# A nanobody against a putative Se/S carrier protein

The target is a putative Se/S carrier protein-like domain-containing protein from Eubacteriales, and the sequence used here may represent one domain of it.

Target sequence: MFLEQANKYIVLFFTHSGAVKYRRFLNKNNIDNEMMPVPRRLSSSCGVCISFCYDDISSIITTDIEKIFKELDDSKFEEIYTTN

Starting nanobody (VHH): EVQLVESGGGVVQPGGSLRLSCAASGFTLSSYSMYWYRQAAGIERELIAAILLLGKIKYVDSVKGRFTISRDNSENTMYLQMNSLRAEDTGLYYCARSDFAALIGLDIEDFIDSWGQGTLVTVSS

Structure prediction before any mutation:
């Protein structure tokens, strides 16, 4: 009927346990996601990230998140959030 | 040590106003997502308003335009200003804390780590 435009996000965490907690939240809410190694072009404190599609990422932020990137075409990333 | 204490509930006529307070201790209120829930008799507790981690404010449709959530960081207190109250607003009102910012419609309740005891609001003619 119509396509809902969802953005693909890559979420980086300060710790592995923070990533696990976030994945548990996504799974509880039936949001498909993938935990994977951080892409080489991105730096992170813990080396794992979570990728998923969603409309408004500002609705799913936790204190465990280090950075969020919006995935663009051709392996490019736009940083849209960073924790100071 | 983490405590949330609601106050400001009472009996009010339809069309009236009340202001609820949620005093927080043991943590800095602005460092968490904060939520207002309400529970009417015989109904599951429902999320009605939130101030999320980044300061974004959300309401369910049934209270939008009538209720205003706010906070005073110097007093470490969150508020819910309720205007144009209706009989269906009657219930026990809770504040809640989470390290998750979640939009209305997502299941956040299992990720609430602190609840207040609630303050009763009765709207009766």
């Amino acid at each position: 009927m119509f396509l809902e435009q969802a953005n693909k996000y890559i979420v980086l965490f300060f710790t592995h346990s923070g990533a696990v907690k976030y994945r548990r939240f996504l799974n509880k809410n039936n949001i498909d996601n993938e935990m994977m190694p951080v892409p080489r072009r991105l730096s992170s404190s813990c080396g794992v990230c979570i990728s998923f599609c969603y409309d408004d990422i500002s609705s799913i932020i936790t204190t465990d998140i280090e950075k969020i990137f919006k995935e663009l075409d051709d392996s490019k990333f736009e940083e849209i959030y960073t924790t100071n | 040590e983490v405590q949330l204490v609601e106050s400001g509930g009472g009996v009010v006529q339809p069309g009236g106003s009340l202001r609820l307070s949620c005093a927080a201790s043991g943590f800095t209120l602005s460092s968490y997502s904060m939520y207002w829930y309400r529970q009417a008799a015989g109904i599951e507790r429902e999320l009605i308003a939130a101030i999320l981690l980044l300061g974004k404010i959300k309401y369910v449709d049934s209270v939008k335009g009538r209720f205003t959530i706010s906070r005073d960081n110097s007093e470490n207190t969150m508020y819910l200003q309720m205007n144009s109250l209706r009989a269906e607003d009657t219930g026990l009102y809770y504040c809640a804390r989470s390290d998750f910012a979640a939009l209305i419609g997502l299941d956040i309740e299992d990720f609430i780590d602190s609840w207040g005891q609630g303050t009763l609001v009765t709207v009766s003619s």

The site has two main parts. One is a target helix that displays basic Lys21, Arg24 and Lys28 alongside Tyr22, Phe25 and Asn29. The other runs from Asp56 through helical Ser58 and Ser59 into a loop of Ile60, Ile61, Thr62, Thr63 and Asp64. Tyr54 and Tyr81 lie on strands.

Numbering is sequential along each chain and follows no antibody scheme. All structures and binding effects are computed, and only experiments could confirm them. Each design is made from, and compared with, the best so far, called the incumbent.

## CDR3 and the basic helix

The first design combines I108V and D110E in the binder's CDR3 loop, and predicted affinity is about the same. Valine packs against target Phe25 as isoleucine does. The longer glutamate keeps the salt bridge to target Lys28 and also reaches Arg24, but the pair brings no net gain, so the start remains the incumbent.

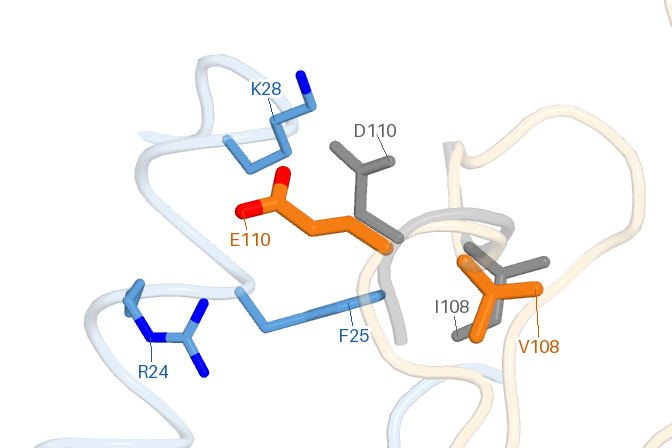
I108V and D110E with target Arg24, Phe25 and Lys28, showing old side chains in gray, new ones in orange and target residues in blue. The close-ups each come from a single predicted structure, whose polar contacts are dashed; the discussion ignores those that don't recur across predictions.

The swap D99E is predicted to impair binding. Binder Asp99 forms a salt bridge with target Lys21 and rests against Thr63, close to the like charge of Asp64. With glutamate, the model cannot place the binder reliably. The charge is unchanged, which suggests that the extra length fits poorly here.

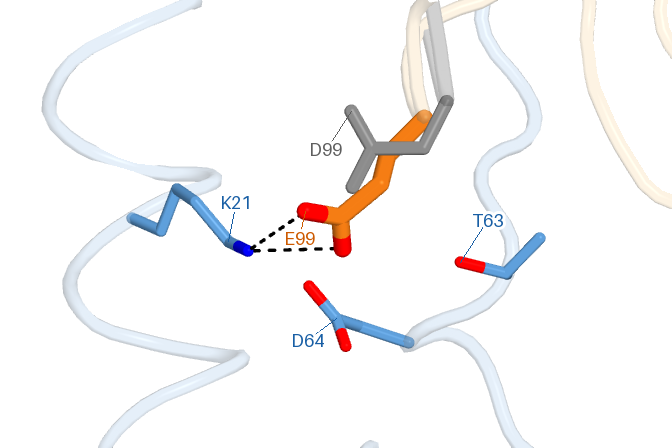
D99E with target Lys21, Thr63 and Asp64.

With D110E alone, predicted affinity holds level. Glutamate pairs only with target Lys28 this time, just as aspartate does, and binder Ala102 loses its backbone hydrogen bond to target Ser59. Either acid seems acceptable beside the basic helix, and the incumbent keeps Asp110.

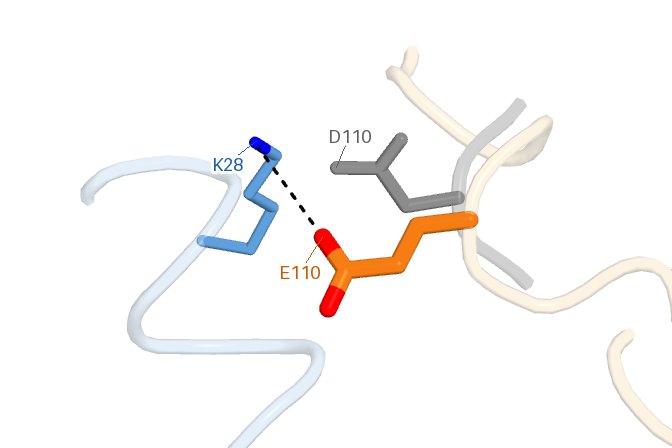
D110E beside target Lys28.

## CDR2 and the neighbouring loops

Pairing L53V with L54W in CDR2 has a neutral predicted effect. Binder Leu53 lies against target Ile61, Thr62 and Thr63, whereas the shorter valine makes no lasting contact. At binder position 54, tryptophan keeps target Ile61 and trades Tyr81 for Ser58.

Elsewhere, binder Lys56 loses its salt bridge to target Asp56, while binder Asp99 gains a hydrogen bond to target Thr63 and binder Phe100 reaches target Ile60. These gains and losses may cancel, and neither swap is kept.

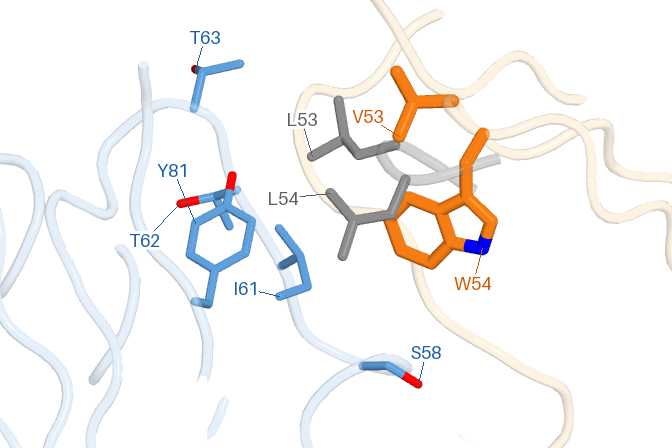
L53V and L54W with target Ser58, Ile61, Thr62, Thr63 and Tyr81.

L54F leaves predicted affinity essentially unchanged. Phenylalanine touches target Ile61 and Tyr81, the same partners as leucine. This patch appears to accept an aromatic ring without rewarding it.

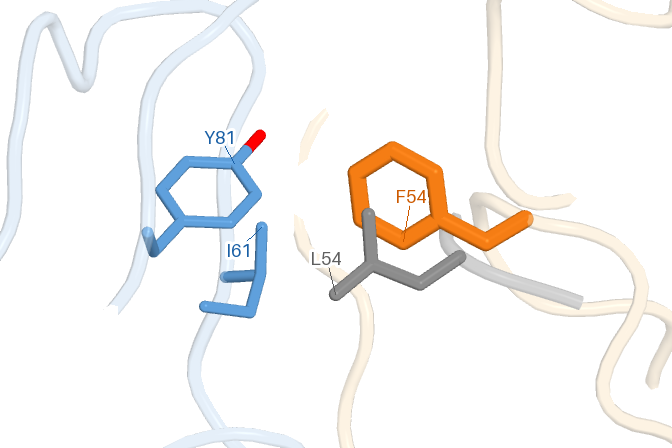
L54F beside target Ile61 and Tyr81.

When L53I is combined with L106Q in CDR3, predicted affinity decreases. In the incumbent, Leu53 covers part of the target loop, and Leu106 lies against target Phe25, Asn29 and Ile60. The new design has no dependable bound arrangement. A polar amide may suit those largely hydrophobic neighbours poorly, or isoleucine's branching may disturb the loop contact; the pair cannot separate these possibilities.

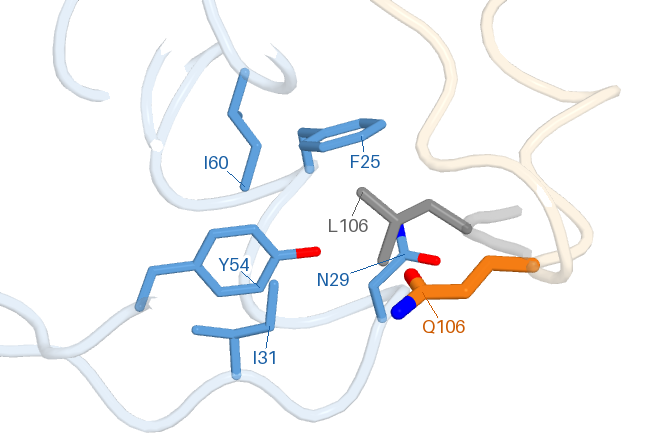
L106Q, with the variant laid onto the incumbent's pose, among target Phe25, Asn29, Ile31, Tyr54 and Ile60.

S31H, in CDR1, makes no appreciable difference to predicted affinity. Binder Ser31 only grazes target Thr63. The histidine design's placement is uncertain, so contacts cannot explain the result, and serine stays.

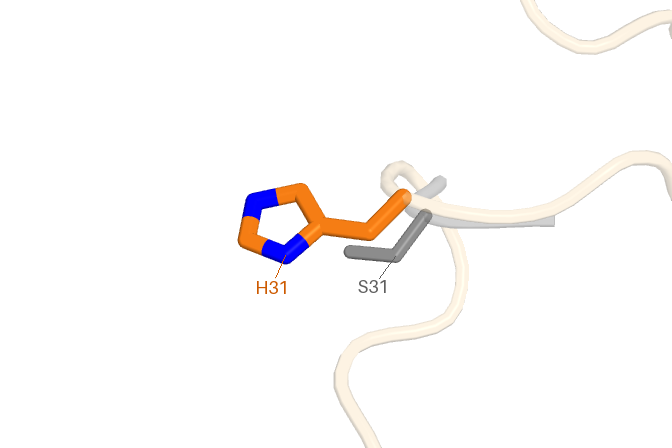
S31H, with no target residue close enough to be drawn.

With K58D in CDR2, predicted affinity increases. Binder Lys58 makes only glancing contact with target Asp56, and the new aspartate has no consistent partner on the target. The contacts do not explain the gain, and simple charge pairing would have favored lysine. This design becomes the incumbent.

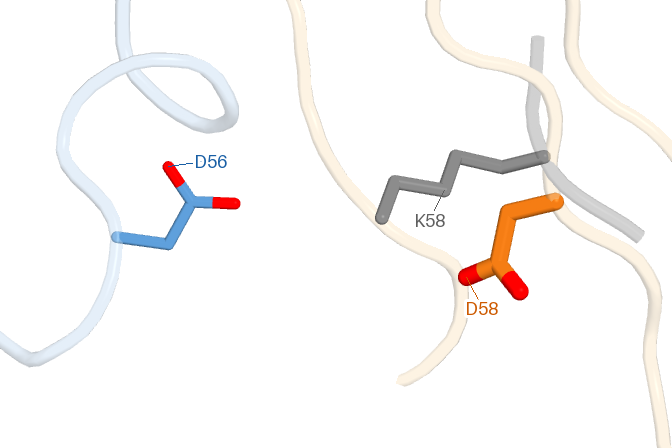
K58D near target Asp56.

## The hydrophobic centre of CDR3 and its surroundings

The design carrying A101Y is less likely to bind, by the model. Binder Ala101 touches target Ile61, and its backbone hydrogen-bonds to the backbones of target Ile60 and Ile61. Tyrosine spreads across target Ser58, Ser59, Ile60 and Ile61, but those bonds disappear. The ring probably holds the main chains apart, a cost that wider packing does not repay.

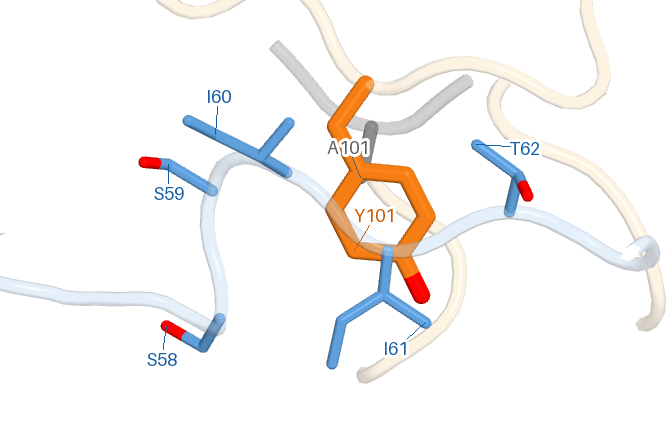
A101Y with target Ser58, Ser59, Ile60, Ile61 and Thr62.

For L103P together with D110E, predicted affinity is comparable to the incumbent's. Proline preserves leucine's contact with target Ser59, and glutamate bridges to target Arg24 as well as Lys28. The added salt bridge brings no evident advantage in this design, which is set aside.

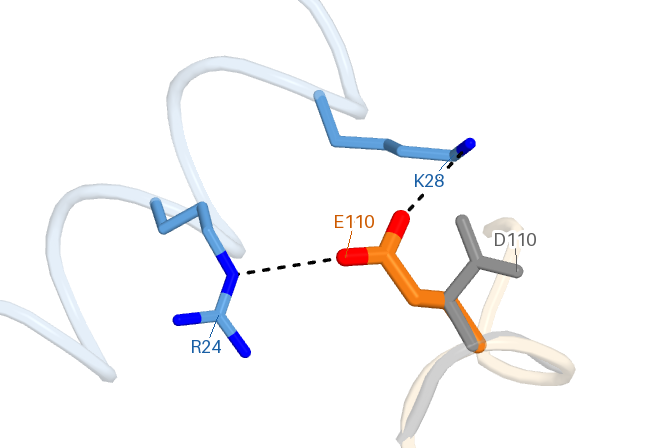
D110E with target Arg24 and Lys28.

For F111Y, the predicted effect is negative. The incumbent's Phe111 packs against target Lys21, Arg24 and Phe25. Tyrosine adds a hydrogen bond to the Phe25 backbone but gives up Arg24, and binder Leu53 loses contact with target Thr62. Accommodating the hydroxyl may shift the binder enough to outweigh the new bond.

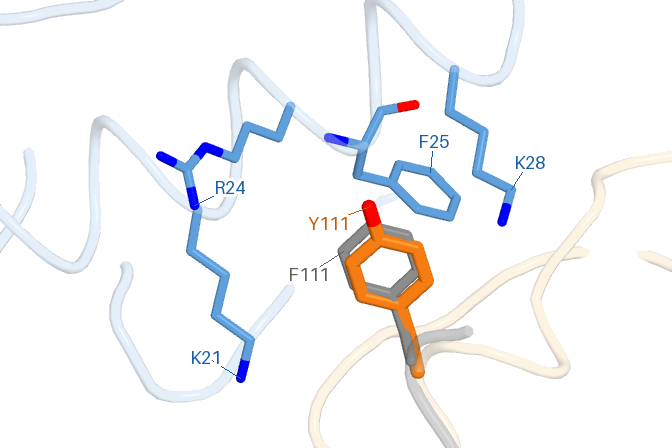
F111Y with target Lys21, Arg24, Phe25 and Lys28.

With F100W, predicted affinity is far lower. Binder Phe100 joins the two parts of the site, touching target Lys21, Tyr22 and Phe25 on the helix and Thr62 in the loop. The tryptophan design yields no trustworthy model of the complex. A likely explanation is that this space fits a phenyl ring but not the larger indole.

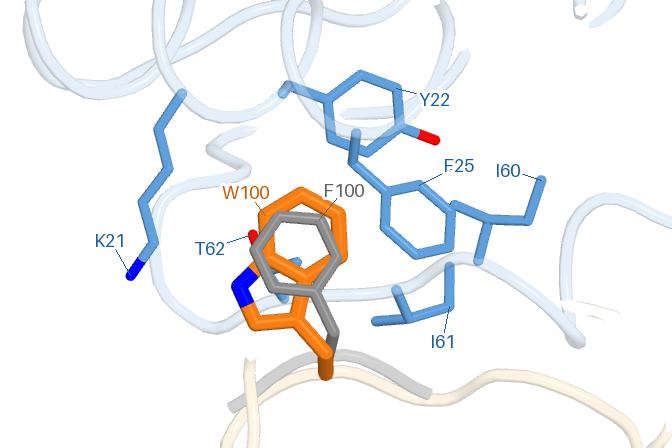
F100W among target Lys21, Tyr22, Phe25, Ile60, Ile61 and Thr62.

D107N is predicted to leave binding much as it is. Binder residue 107 keeps its backbone hydrogen bond to target Asn29, and asparagine adds packing against target Lys28. A bond made through the main chain plausibly depends little on side-chain charge. The incumbent retains Asp107.

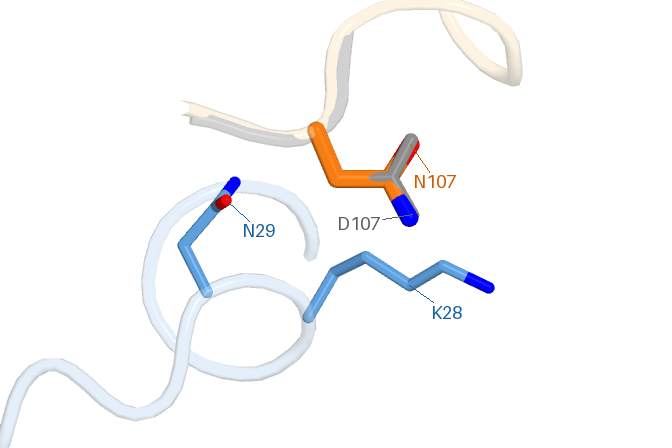
D107N beside target Lys28 and Asn29.

After A101V, predicted affinity decreases. Valine keeps the backbone hydrogen bond to target Ile61 and adds contact with Ser59, but loses the bond to Ile60. Binder Leu53 also slips off target Ile61. Taken with the tyrosine result, this suggests that even modest bulk at position 101 hinders the close approach of the two backbones.

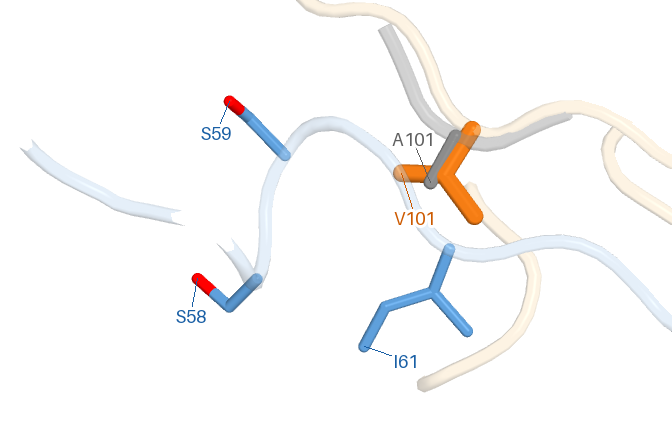
A101V with target Ser58, Ser59 and Ile61.

The combination of F100S and L106F is predicted to impair binding. Serine removes the ring that sits between the target's helix and loop, while phenylalanine adds bulk where leucine meets target Phe25, Asn29 and Ile60. The new contacts cannot be modelled with confidence. Loss of the Phe100 ring is a plausible cause, although neither swap is tested alone.

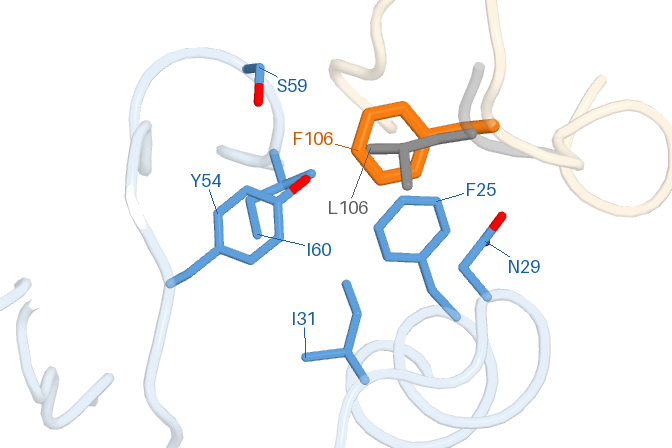
L106F with target Phe25, Asn29, Ile31, Tyr54, Ser59 and Ile60.

## The polar flanks of CDR3

D99N is predicted to improve binding. Asparagine gives up the salt bridge to target Lys21 but removes the negative charge beside target Asp64. It hydrogen-bonds to Lys21, Thr63 and Asp64, still packs against Thr63, and pairs with that residue backbone to backbone. Binder Asp107 also gains contact with target Lys28.

An amide both donates and accepts hydrogen bonds, which probably suits a position between opposite charges. That reading also fits D99E, which keeps the charge and adds length. The new incumbent carries K58D and D99N.

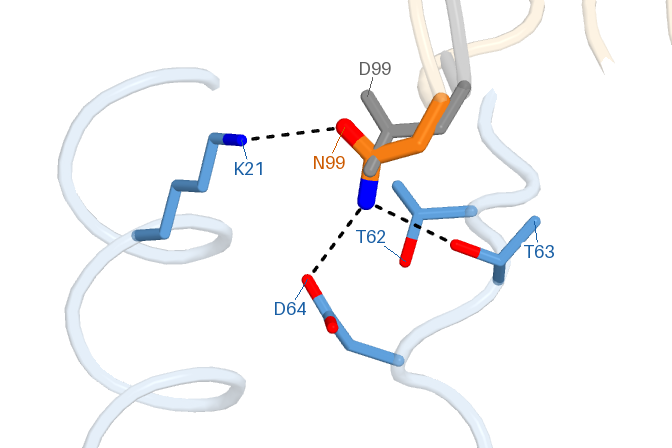
D99N with target Lys21, Thr62, Thr63 and Asp64.

When L103P and D110E are made on this incumbent, predicted affinity is higher. Proline again keeps the contact with target Ser59, and glutamate adds target Arg24 to the pairing with Lys28. Binder Leu54 gains contact with target Ile61, while binder Leu106 loses target Phe25.

The same pair is neutral before D99N, so its benefit may depend on Asn99, although the local contacts do not show why. Neither swap can take the credit alone, and both are carried forward.

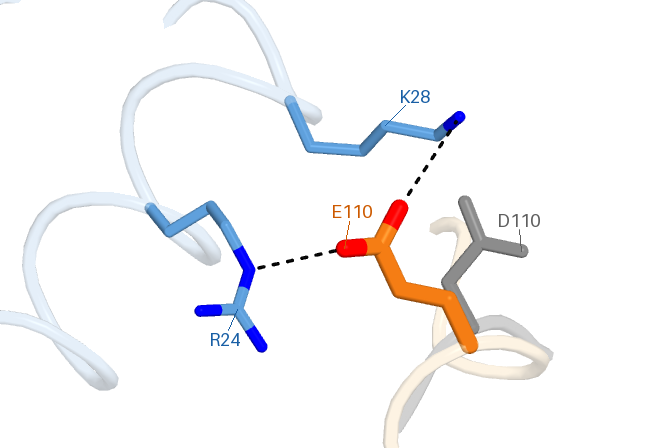
D110E beside target Arg24 and Lys28.

## The whole interface

The best design carries K58D, D99N, L103P and D110E. Its predicted affinity is far higher than that of the start, and its interface is modelled with moderate confidence.

Final sequence: EVQLVESGGGVVQPGGSLRLSCAASGFTLSSYSMYWYRQAAGIERELIAAILLLGKIDYVDSVKGRFTISRDNSENTMYLQMNSLRAEDTGLYYCARSNFAAPIGLDIEEFIDSWGQGTLVTVSS

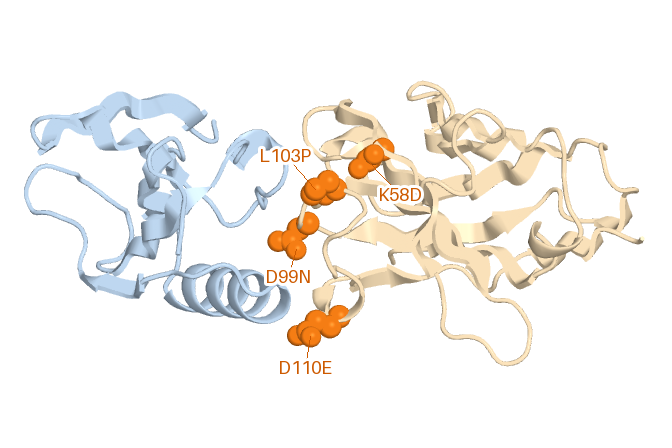
The whole final complex, with the target pale blue, the binder pale orange and the side chains that differ from the start as orange spheres.

The predictions favor an interface carried mainly by CDR3. At its centre, they favor phenylalanine at binder position 100, between the target's helix and loop, and a small alanine at 101, where the backbone pairs with target Ile61. Phenylalanine is also preferred at 111, where it joins binder Ala102 and Ile108 around target Phe25.

Around this centre, the model prefers a short neutral amide at binder position 99, between target Lys21 and Asp64. With that in place, it favors Glu110 facing target Arg24 and Lys28, together with Pro103 against target Ser59. Binder Asp58 is favored for reasons the contacts leave open. Leucines remain at 53 and 106, though the evidence for each comes only from paired swaps, while positions 54 and 107 tolerate the alternatives tried.

The predictions argue against tryptophan at binder position 100, added bulk at 101, tyrosine at 111 and glutamate at 99. On this target, an extra contact is not expected to help if it costs the backbone pairing or aromatic packing already in place.